Designing a nanobody against ribosomal protein uL23

A phenylalanine on one of the target's helices is the landmark of this site, with a tyrosine, an isoleucine and the C-terminal loop nearby. The target is large ribosomal subunit protein uL23 from a Planctomycetota bacterium, possibly just one domain of it, and the binder is a nanobody (VHH). All structures here are modelled, and all binding effects are predicted from those models rather than measured.

Target sequence: MDPYQIVKRPLHTEKSVADRDQRHTYHFEVAPDASKEDIKKAIEKIFEVRVADVRTMSRHGKPRRSRMKLVHTSGWKKALVTLAEGDNIDLGY

Starting nanobody: EVQLVESGGGVVQPGGSLRLSCVASRIPLFLYENAWYRQTPGNQRDWLATIDHDGDTEYADSVKGRFTVSRDNAKNTVYLQMNSLRPEDTALYYCRDEDNGYWGQGTLVTVSS

A model of the two together, with the target as the first chain:
């Protein structure tokens, strides 16, 4: 799979900020058909980091925002990606 | 710190073409909505084109059919291909990360005979 099609966007919640700061764990929306192994490989390739753990969960409905218009989508998959000690991902914030 | 750096501007004759690049550091552009703007002296910045995180594009009427925005995710770079350039396209061109509000410093395009 194309790594850039697997990782869709970062998720912004108070919980995701706390997990990043305290547990080296990043929350992403990912392709619904991506496996934990697919997600691990994609994150490691795109961001050049080492992934210690991936947890996934399926979700209904998701927040939508775009300059182009609100887009309604079907279900989506959330990933909790924990990095090896000493690694981080620069998301621009 | 986050940086967006435009390049590819220059002097070109009417009817000519240029390709602008916007290279980002410390922000993965593929996760966000990216846009191009331009500005002439004494005026506000005018929106030109947007590419969203899915790769879908939108254009201002003034440039539709002449300009094309694209992105190379692996190079963390957004492009603006400008064809059929006109003297009124002369401006300072900026890229912007629409989700996080970052601007580049701009690259100058001059279209003159």
């Amino acid at each position: 799979m194309d790594p850039y099609q697997i990782v869709k966007r970062p998720l912004h919640t108070e919980k995701s900020v706390a997990d990043r700061d305290q547990r080296h764990t990043y929350h992403f929306e990912v392709a619904p058909d991506a496996s934990k192994e697919d997600i691990k490989k994609a994150i490691e390739k795109i961001f050049e980091v080492r992934v210690a753990d991936v947890r996934t969960m399926s979700r209904h409905g998701k927040p939508r925002r775009s300059r182009m218009k609100l887009v309604h989508t079907s279900g989506w998959k959330k990933a909790l990606v924990t990095l090896a000690e000493g690694d981080n991902i620069d998301l621009g914030y | 710190e986050v940086q967006l750096v435009e390049s590819g501007g220059g002097v070109v004759q009417p009817g000519g073409s240029l390709r602008l690049s916007c290279v980002a550091s410390r922000i993965p552009l593929f996760l966000y909505e990216n846009a191009w703007y331009r500005q002439t002296p004494g005026n506000q910045r005018d929106w030109l084109a947007t590419i969203d995180h899915d790769g879908d594009t939108e254009y201002a009427d003034s440039v539709k059919g002449r300009f094309t925005v694209s992105r190379d995710n692996a190079k963390n770079t957004v492009y603006l291909q400008m064809n059929s350039l006109r003297p009124e396209d002369t401006a300072l061109y900026y890229c912007r990360d629409e989700d996080n509000g970052y601007w580049g410093q701009g690259t100058l395009v001059t279209v003159s005979s």

Numbering runs sequentially along each chain, and substitutions are always in the binder. Initially, binder P28 and F30 in CDR1 both rest on that phenylalanine, target F47.

The first candidate combines P28Y in CDR1 with D56E in CDR2, and predicted recognition of the target improves over the start. Proline sits against target F47 and L91, whereas tyrosine meets F47 and D90, and binder L31 now reaches F47 too. Position 56 has no stable contact either way, so extra packing around F47 is the likelier cause. Both substitutions carry forward.

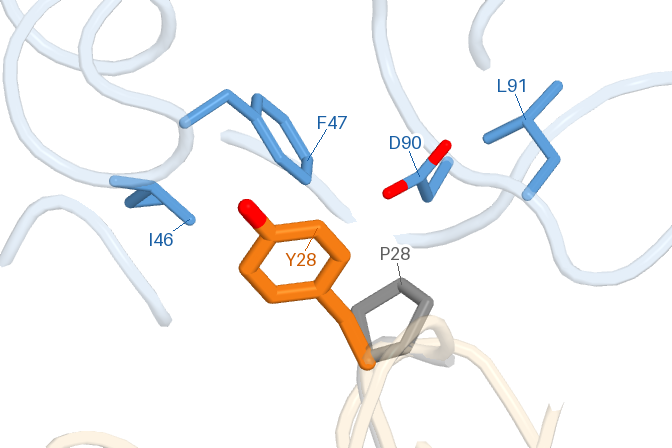
P28Y beside target I46, F47, D90 and L91, with the old side chain gray, the new one orange and target residues blue. Here and below, any dashes link polar atoms that lie close in one sampled model; the text follows the consensus of the predictions, so the two can differ.

For I27L and Y28Q with Y102D in CDR3, the predicted outcome against the best design so far is a large loss. Position 27 shifts from target G92 to D90 and L91, and glutamine trades target D90 for I46. Aspartate loses the tyrosine's hydrogen bond to the target G92 backbone, while binder F30 leaves F47. Any of these could contribute.

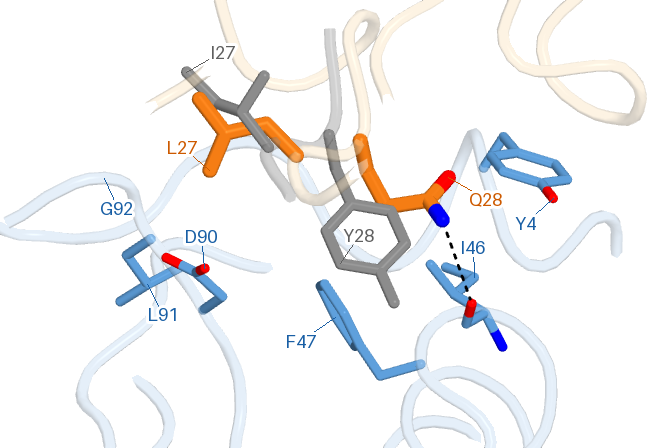
Y28Q and I27L near target I46, F47, D90, L91 and G92.

Given R26Y, Y28M and Y32F, all in CDR1, predicted binding drops sharply, and the model finds no reliable placement. The old residues supply a salt bridge to target D90, ring packing on F47 and a hydrogen bond to the L91 backbone, respectively. Phenylalanine lacks the hydroxyl that presumably makes that last bond.

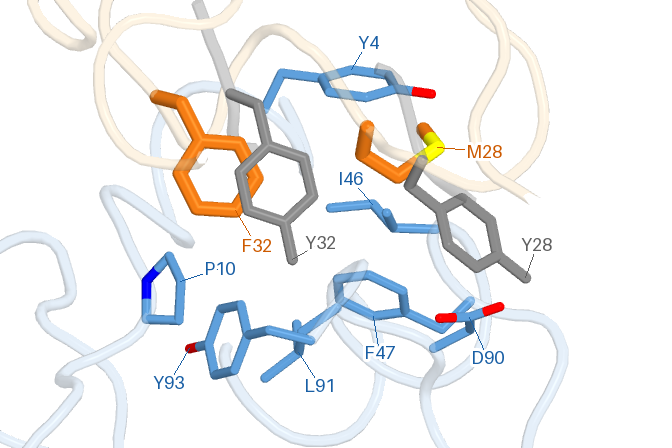
Y32F and Y28M near target P10, F47, D90 and L91.

With D52N and H53T in CDR2 and E98T in CDR3, predicted recognition is better than in the best design so far. Histidine only grazes target K8 and R9, while the smaller threonine hydrogen-bonds to R9. That bond is a plausible cause, since positions 52 and 98 hold no lasting contact before or after. All three are kept.

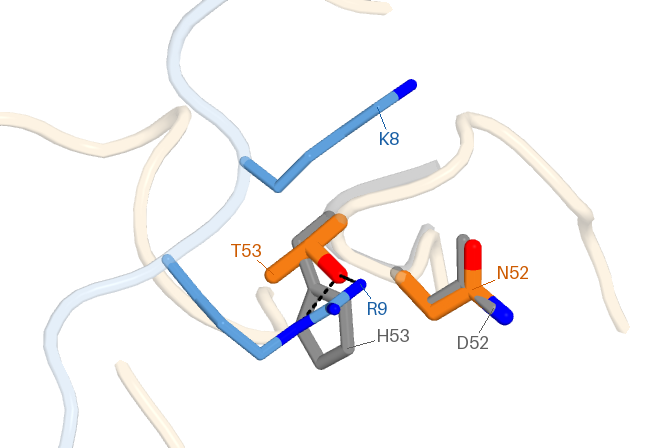
H53T and D52N beside target K8 and R9.

The computed outcome for L31P with Y32W is a heavy loss, with no dependable pose. Leucine covers target P10 and F47, and tyrosine lies against P10 and L91 while bonding to the L91 backbone. Proline may distort CDR1, and tryptophan may be too bulky to keep that arrangement.

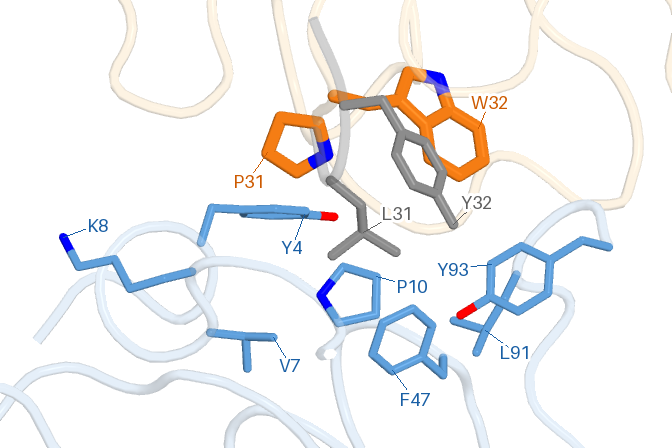
L31P and Y32W laid onto the earlier pose, near target P10, F47 and L91.

Given R26H and the CDR3 substitution N100M, modelled binding drops. The salt bridge to target D90 becomes a hydrogen bond, while methionine settles against target Y93, which asparagine only brushes. The added packing brings no net benefit, and the two effects cannot be separated.

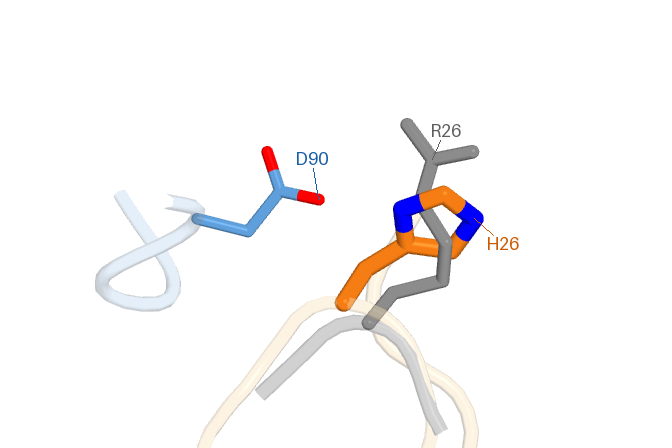
R26H beside target D90.

In the candidate with R26Y, E33S in CDR1 and E58K in CDR2, predicted recognition improves. Tyrosine gives up the salt bridge and only skims target D90 and G92, and positions 33 and 58 have no stable contact in either form. The contacts do not explain the gain, but they suggest the salt bridge is dispensable. This becomes the best design so far.

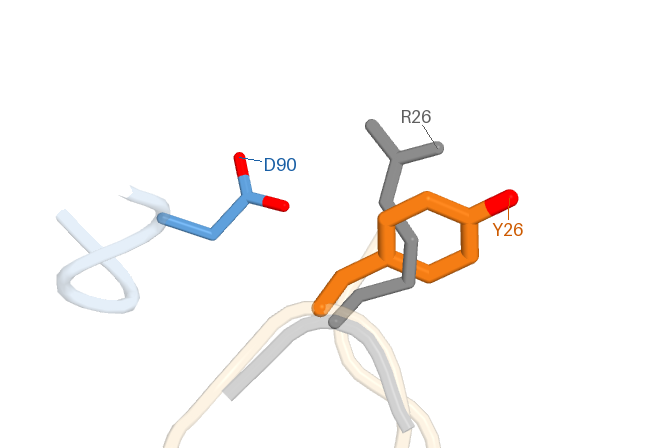
R26Y beside target D90.

For I27F with F30Y, the predicted result is a loss. Position 27 still rests on target G92. Binder F30 nestles among target Y4, V7, I46 and F47, whereas tyrosine packs only on Y4 and I46 and hydrogen-bonds to the V7 backbone. Binder Y28 also leaves target D90. A hydroxyl seems a poor exchange for nonpolar packing here.

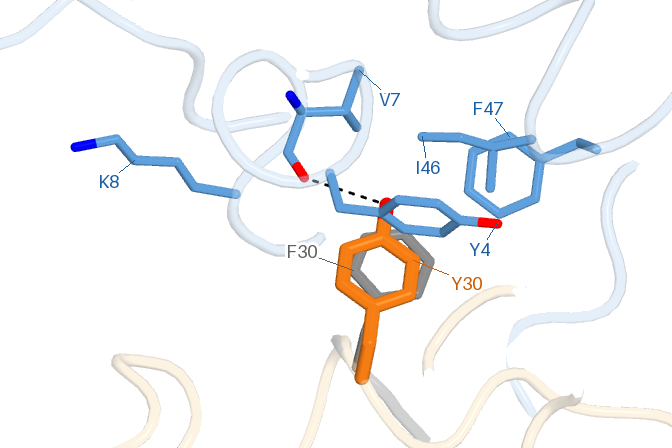
F30Y among target Y4, V7, I46 and F47.

With F30Y, Y32F and T53D together, computed binding falls steeply and no trustworthy pose emerges. The substitutions put a hydroxyl into the nonpolar patch, remove the one facing the target L91 backbone, and replace the threonine bonded to target R9. Aspartate could in principle pair with arginine, but it does not rescue this combination.

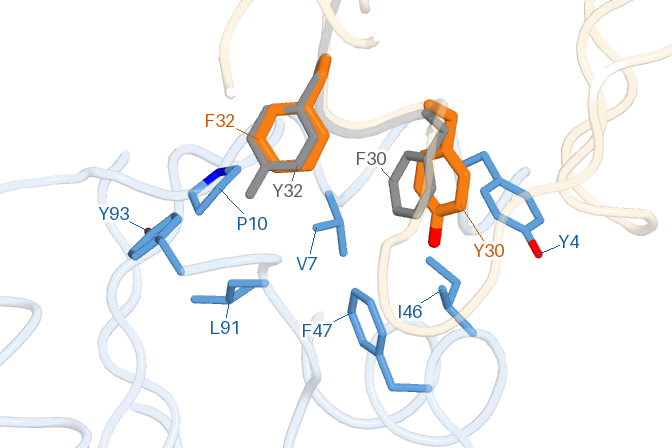
F30Y and Y32F laid onto the earlier pose, near target V7, P10, F47 and L91.

With Y26L and the CDR2 substitution D54S, predicted recognition is far poorer than in the best design so far. Leucine skims target D90 and G92 just as tyrosine does. Serine loses the aspartate's faint contact with target R9, and the bond from binder T53 to R9 disappears. Perhaps the acidic D54 helps hold that arginine in position.

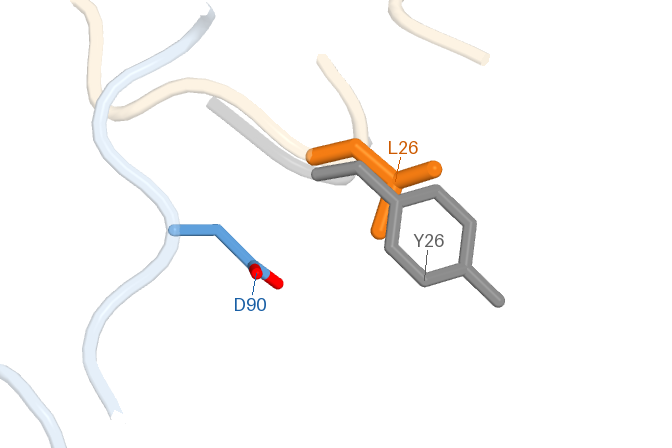
Y26L beside target D90.

The modelled outcome for F30E, L31V and Y102F is a large loss, and the placement is uncertain. Glutamate brings charge to the nonpolar patch around target F47, valine shortens the side chain spanning P10 and F47, and phenylalanine lacks the hydroxyl likely to bond to G92. Each is a plausible liability.

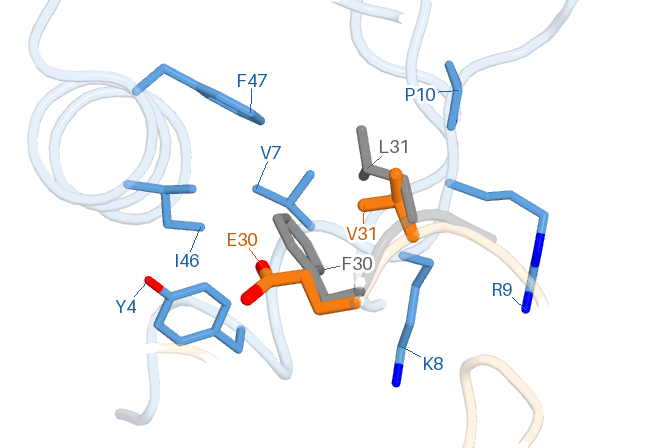
L31V and F30E laid onto the earlier pose, near target V7, P10, I46 and F47.

Given Y28F and L31Y, predicted binding drops a long way, leaving no credible pose. Position 28 keeps its ring but loses a hydroxyl, at a spot bordered by target F47 and D90. Tyrosine at 31 may be too large for the leucine's place against target P10 and F47.

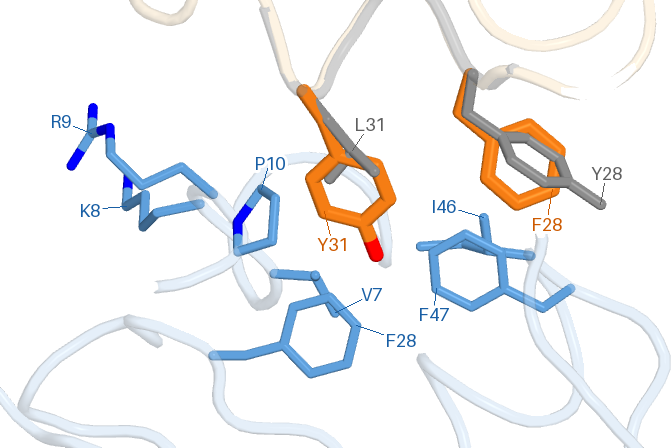
L31Y and Y28F laid onto the earlier pose, near target P10 and F47.

In the F30M, T53Q and N100T candidate, computed recognition is much poorer, again without a settled pose. Flexible methionine may fill the patch at target F47 less well than a flat ring, and glutamine may be too long to reproduce the bond to target R9. Binder N100 has only glancing contact with target L91 and Y93 to lose.

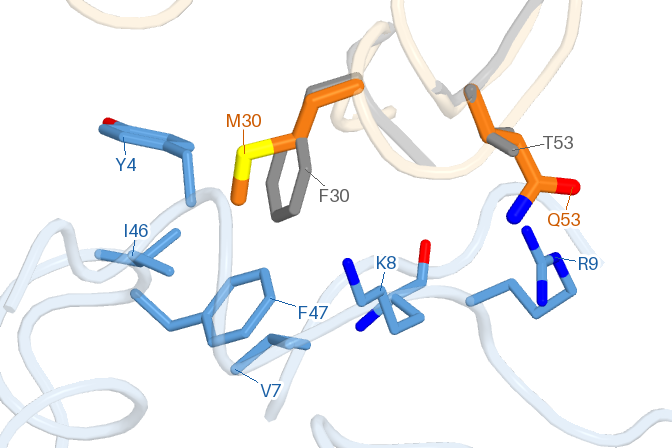
F30M and T53Q laid onto the earlier pose, near target Y4, R9, I46 and F47.

For Y26M with F30S, the predicted outcome is a severe loss, and the binder cannot be placed reliably. Binder Y26 is marginal to the interface, so the stronger suspect is serine, which is too small and polar to cover target Y4, V7, I46 and F47.

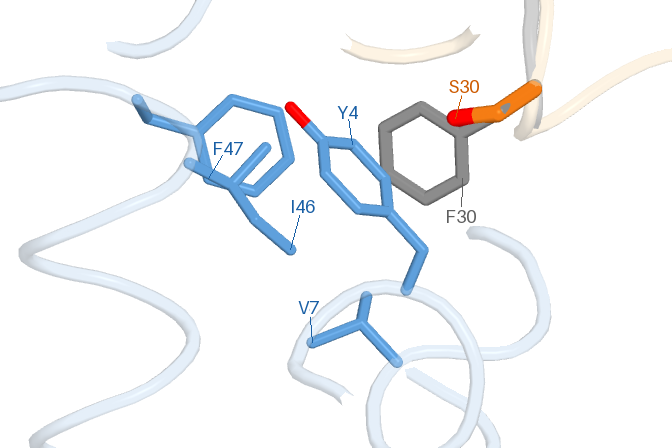
F30S laid onto the earlier pose, among target Y4, V7, I46 and F47.

Given Y26M, Y32H and Y102F, modelled binding falls sharply. Methionine skims the same target residues as before, but positions 32 and 102 disengage, losing the packing on target P10 and both backbone bonds. Binder I27, Y28 and F30 also leave target G92, D90 and F47, respectively. This suggests that tyrosines 32 and 102 help seat the rest of the interface.

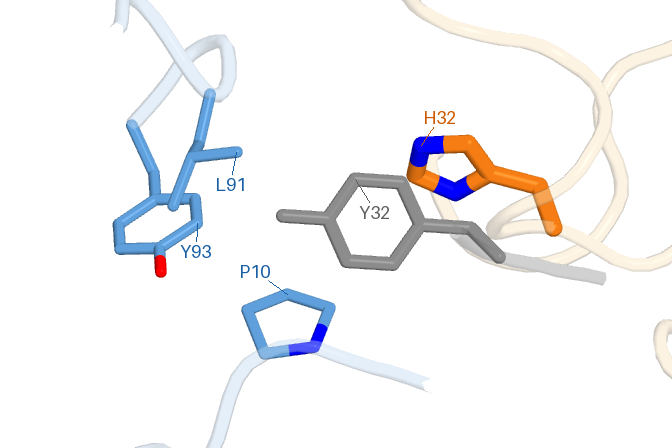
Y32H near target P10, L91 and Y93.

With Y26H, Y28F and F30I, predicted recognition is far poorer, and no pose is convincing. Beyond the peripheral change at 26, the hydroxyl at 28 goes and a branched side chain replaces the ring at 30. Both of those positions meet target F47, where being hydrophobic may not be enough without the matching shape.

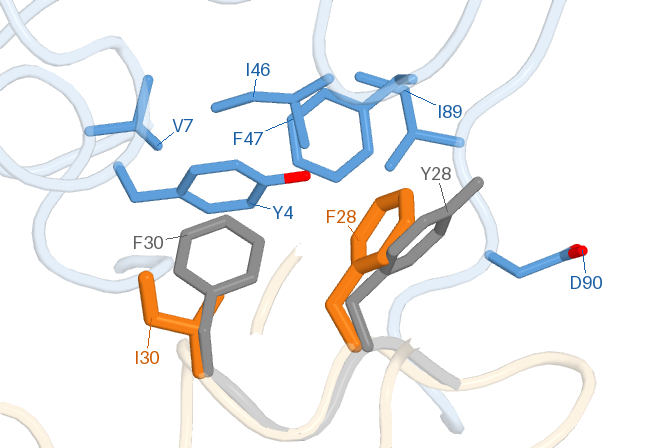
Y28F and F30I laid onto the earlier pose, near target Y4, I46, F47 and D90.

The computed outcome for Y26F, Y32N and Y102L is a major loss, with the pose unresolved. Position 26 only loses a hydroxyl at the rim. Asparagine is probably too short to cover target P10 and reach the L91 backbone, and a leucine side chain cannot hydrogen-bond to target G92.

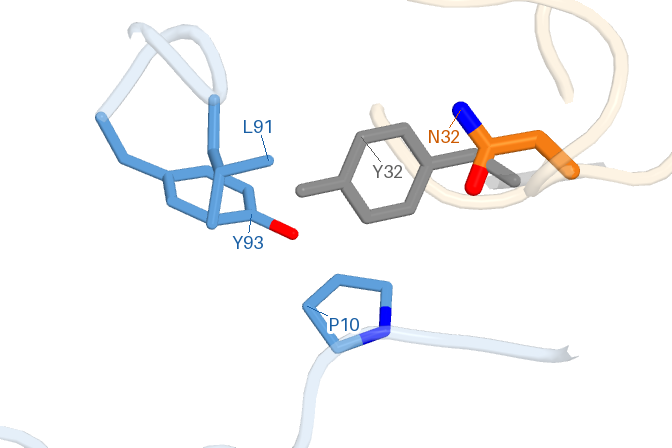
Y32N near target P10, L91 and Y93.

Given Y26F and Y28M, predicted binding drops substantially. Phenylalanine still grazes target D90 and G92. Methionine keeps target F47 but loses D90, and binder F30 comes off F47, as it does in the Y28Q candidate. Tyrosine at 28 may therefore help position its neighbor.

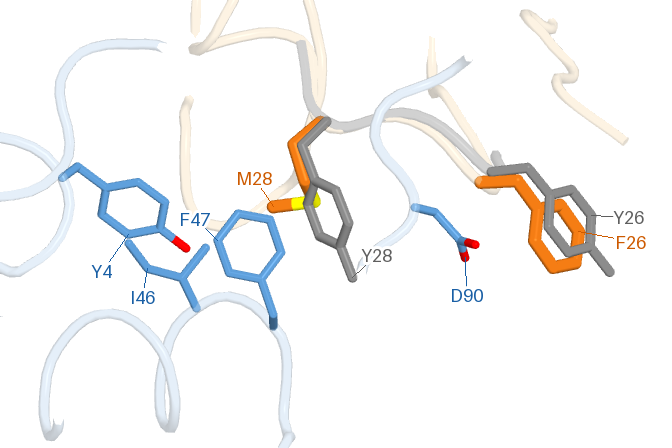
Y28M and Y26F near target I46, F47 and D90.

The best design overall carries R26Y, P28Y, E33S, D52N, H53T, D56E, E58K and E98T. It is predicted to bind far better than the start, with a confidently modelled interface.

Final nanobody: EVQLVESGGGVVQPGGSLRLSCVASYIYLFLYSNAWYRQTPGNQRDWLATINTDGETKYADSVKGRFTVSRDNAKNTVYLQMNSLRPEDTALYYCRDTDNGYWGQGTLVTVSS

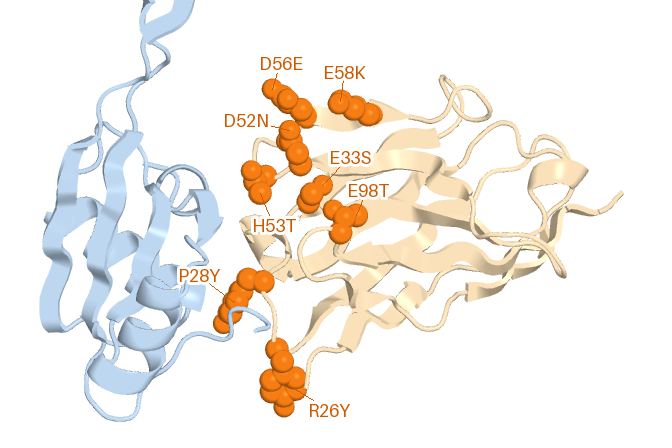
The final complex, with the target pale blue, the binder pale orange and side chains that differ from the start as orange spheres.

Every candidate changes several residues, so preferences at single positions are inferences. The predictions favor a CDR1 cluster around target F47: tyrosine at 28 reaching D90, phenylalanine at 30 also covering Y4, V7 and I46, and leucine at 31 extending to P10. They favor tyrosines at 32 and 102 for hydrogen bonds to the target L91 and G92 backbones, and threonine at 53 for target R9, probably supported by binder D54. Binder V2 and I27 rest on target G92, and binder N73 on target Y4.

At 26, the predictions favor keeping tyrosine, though its slight contact does not explain why, and a salt bridge to target D90 appears unnecessary. They argue against polar, charged or non-aromatic side chains at 30, reshaping 31, and replacing the tyrosines at 28, 32 or 102, even with phenylalanine.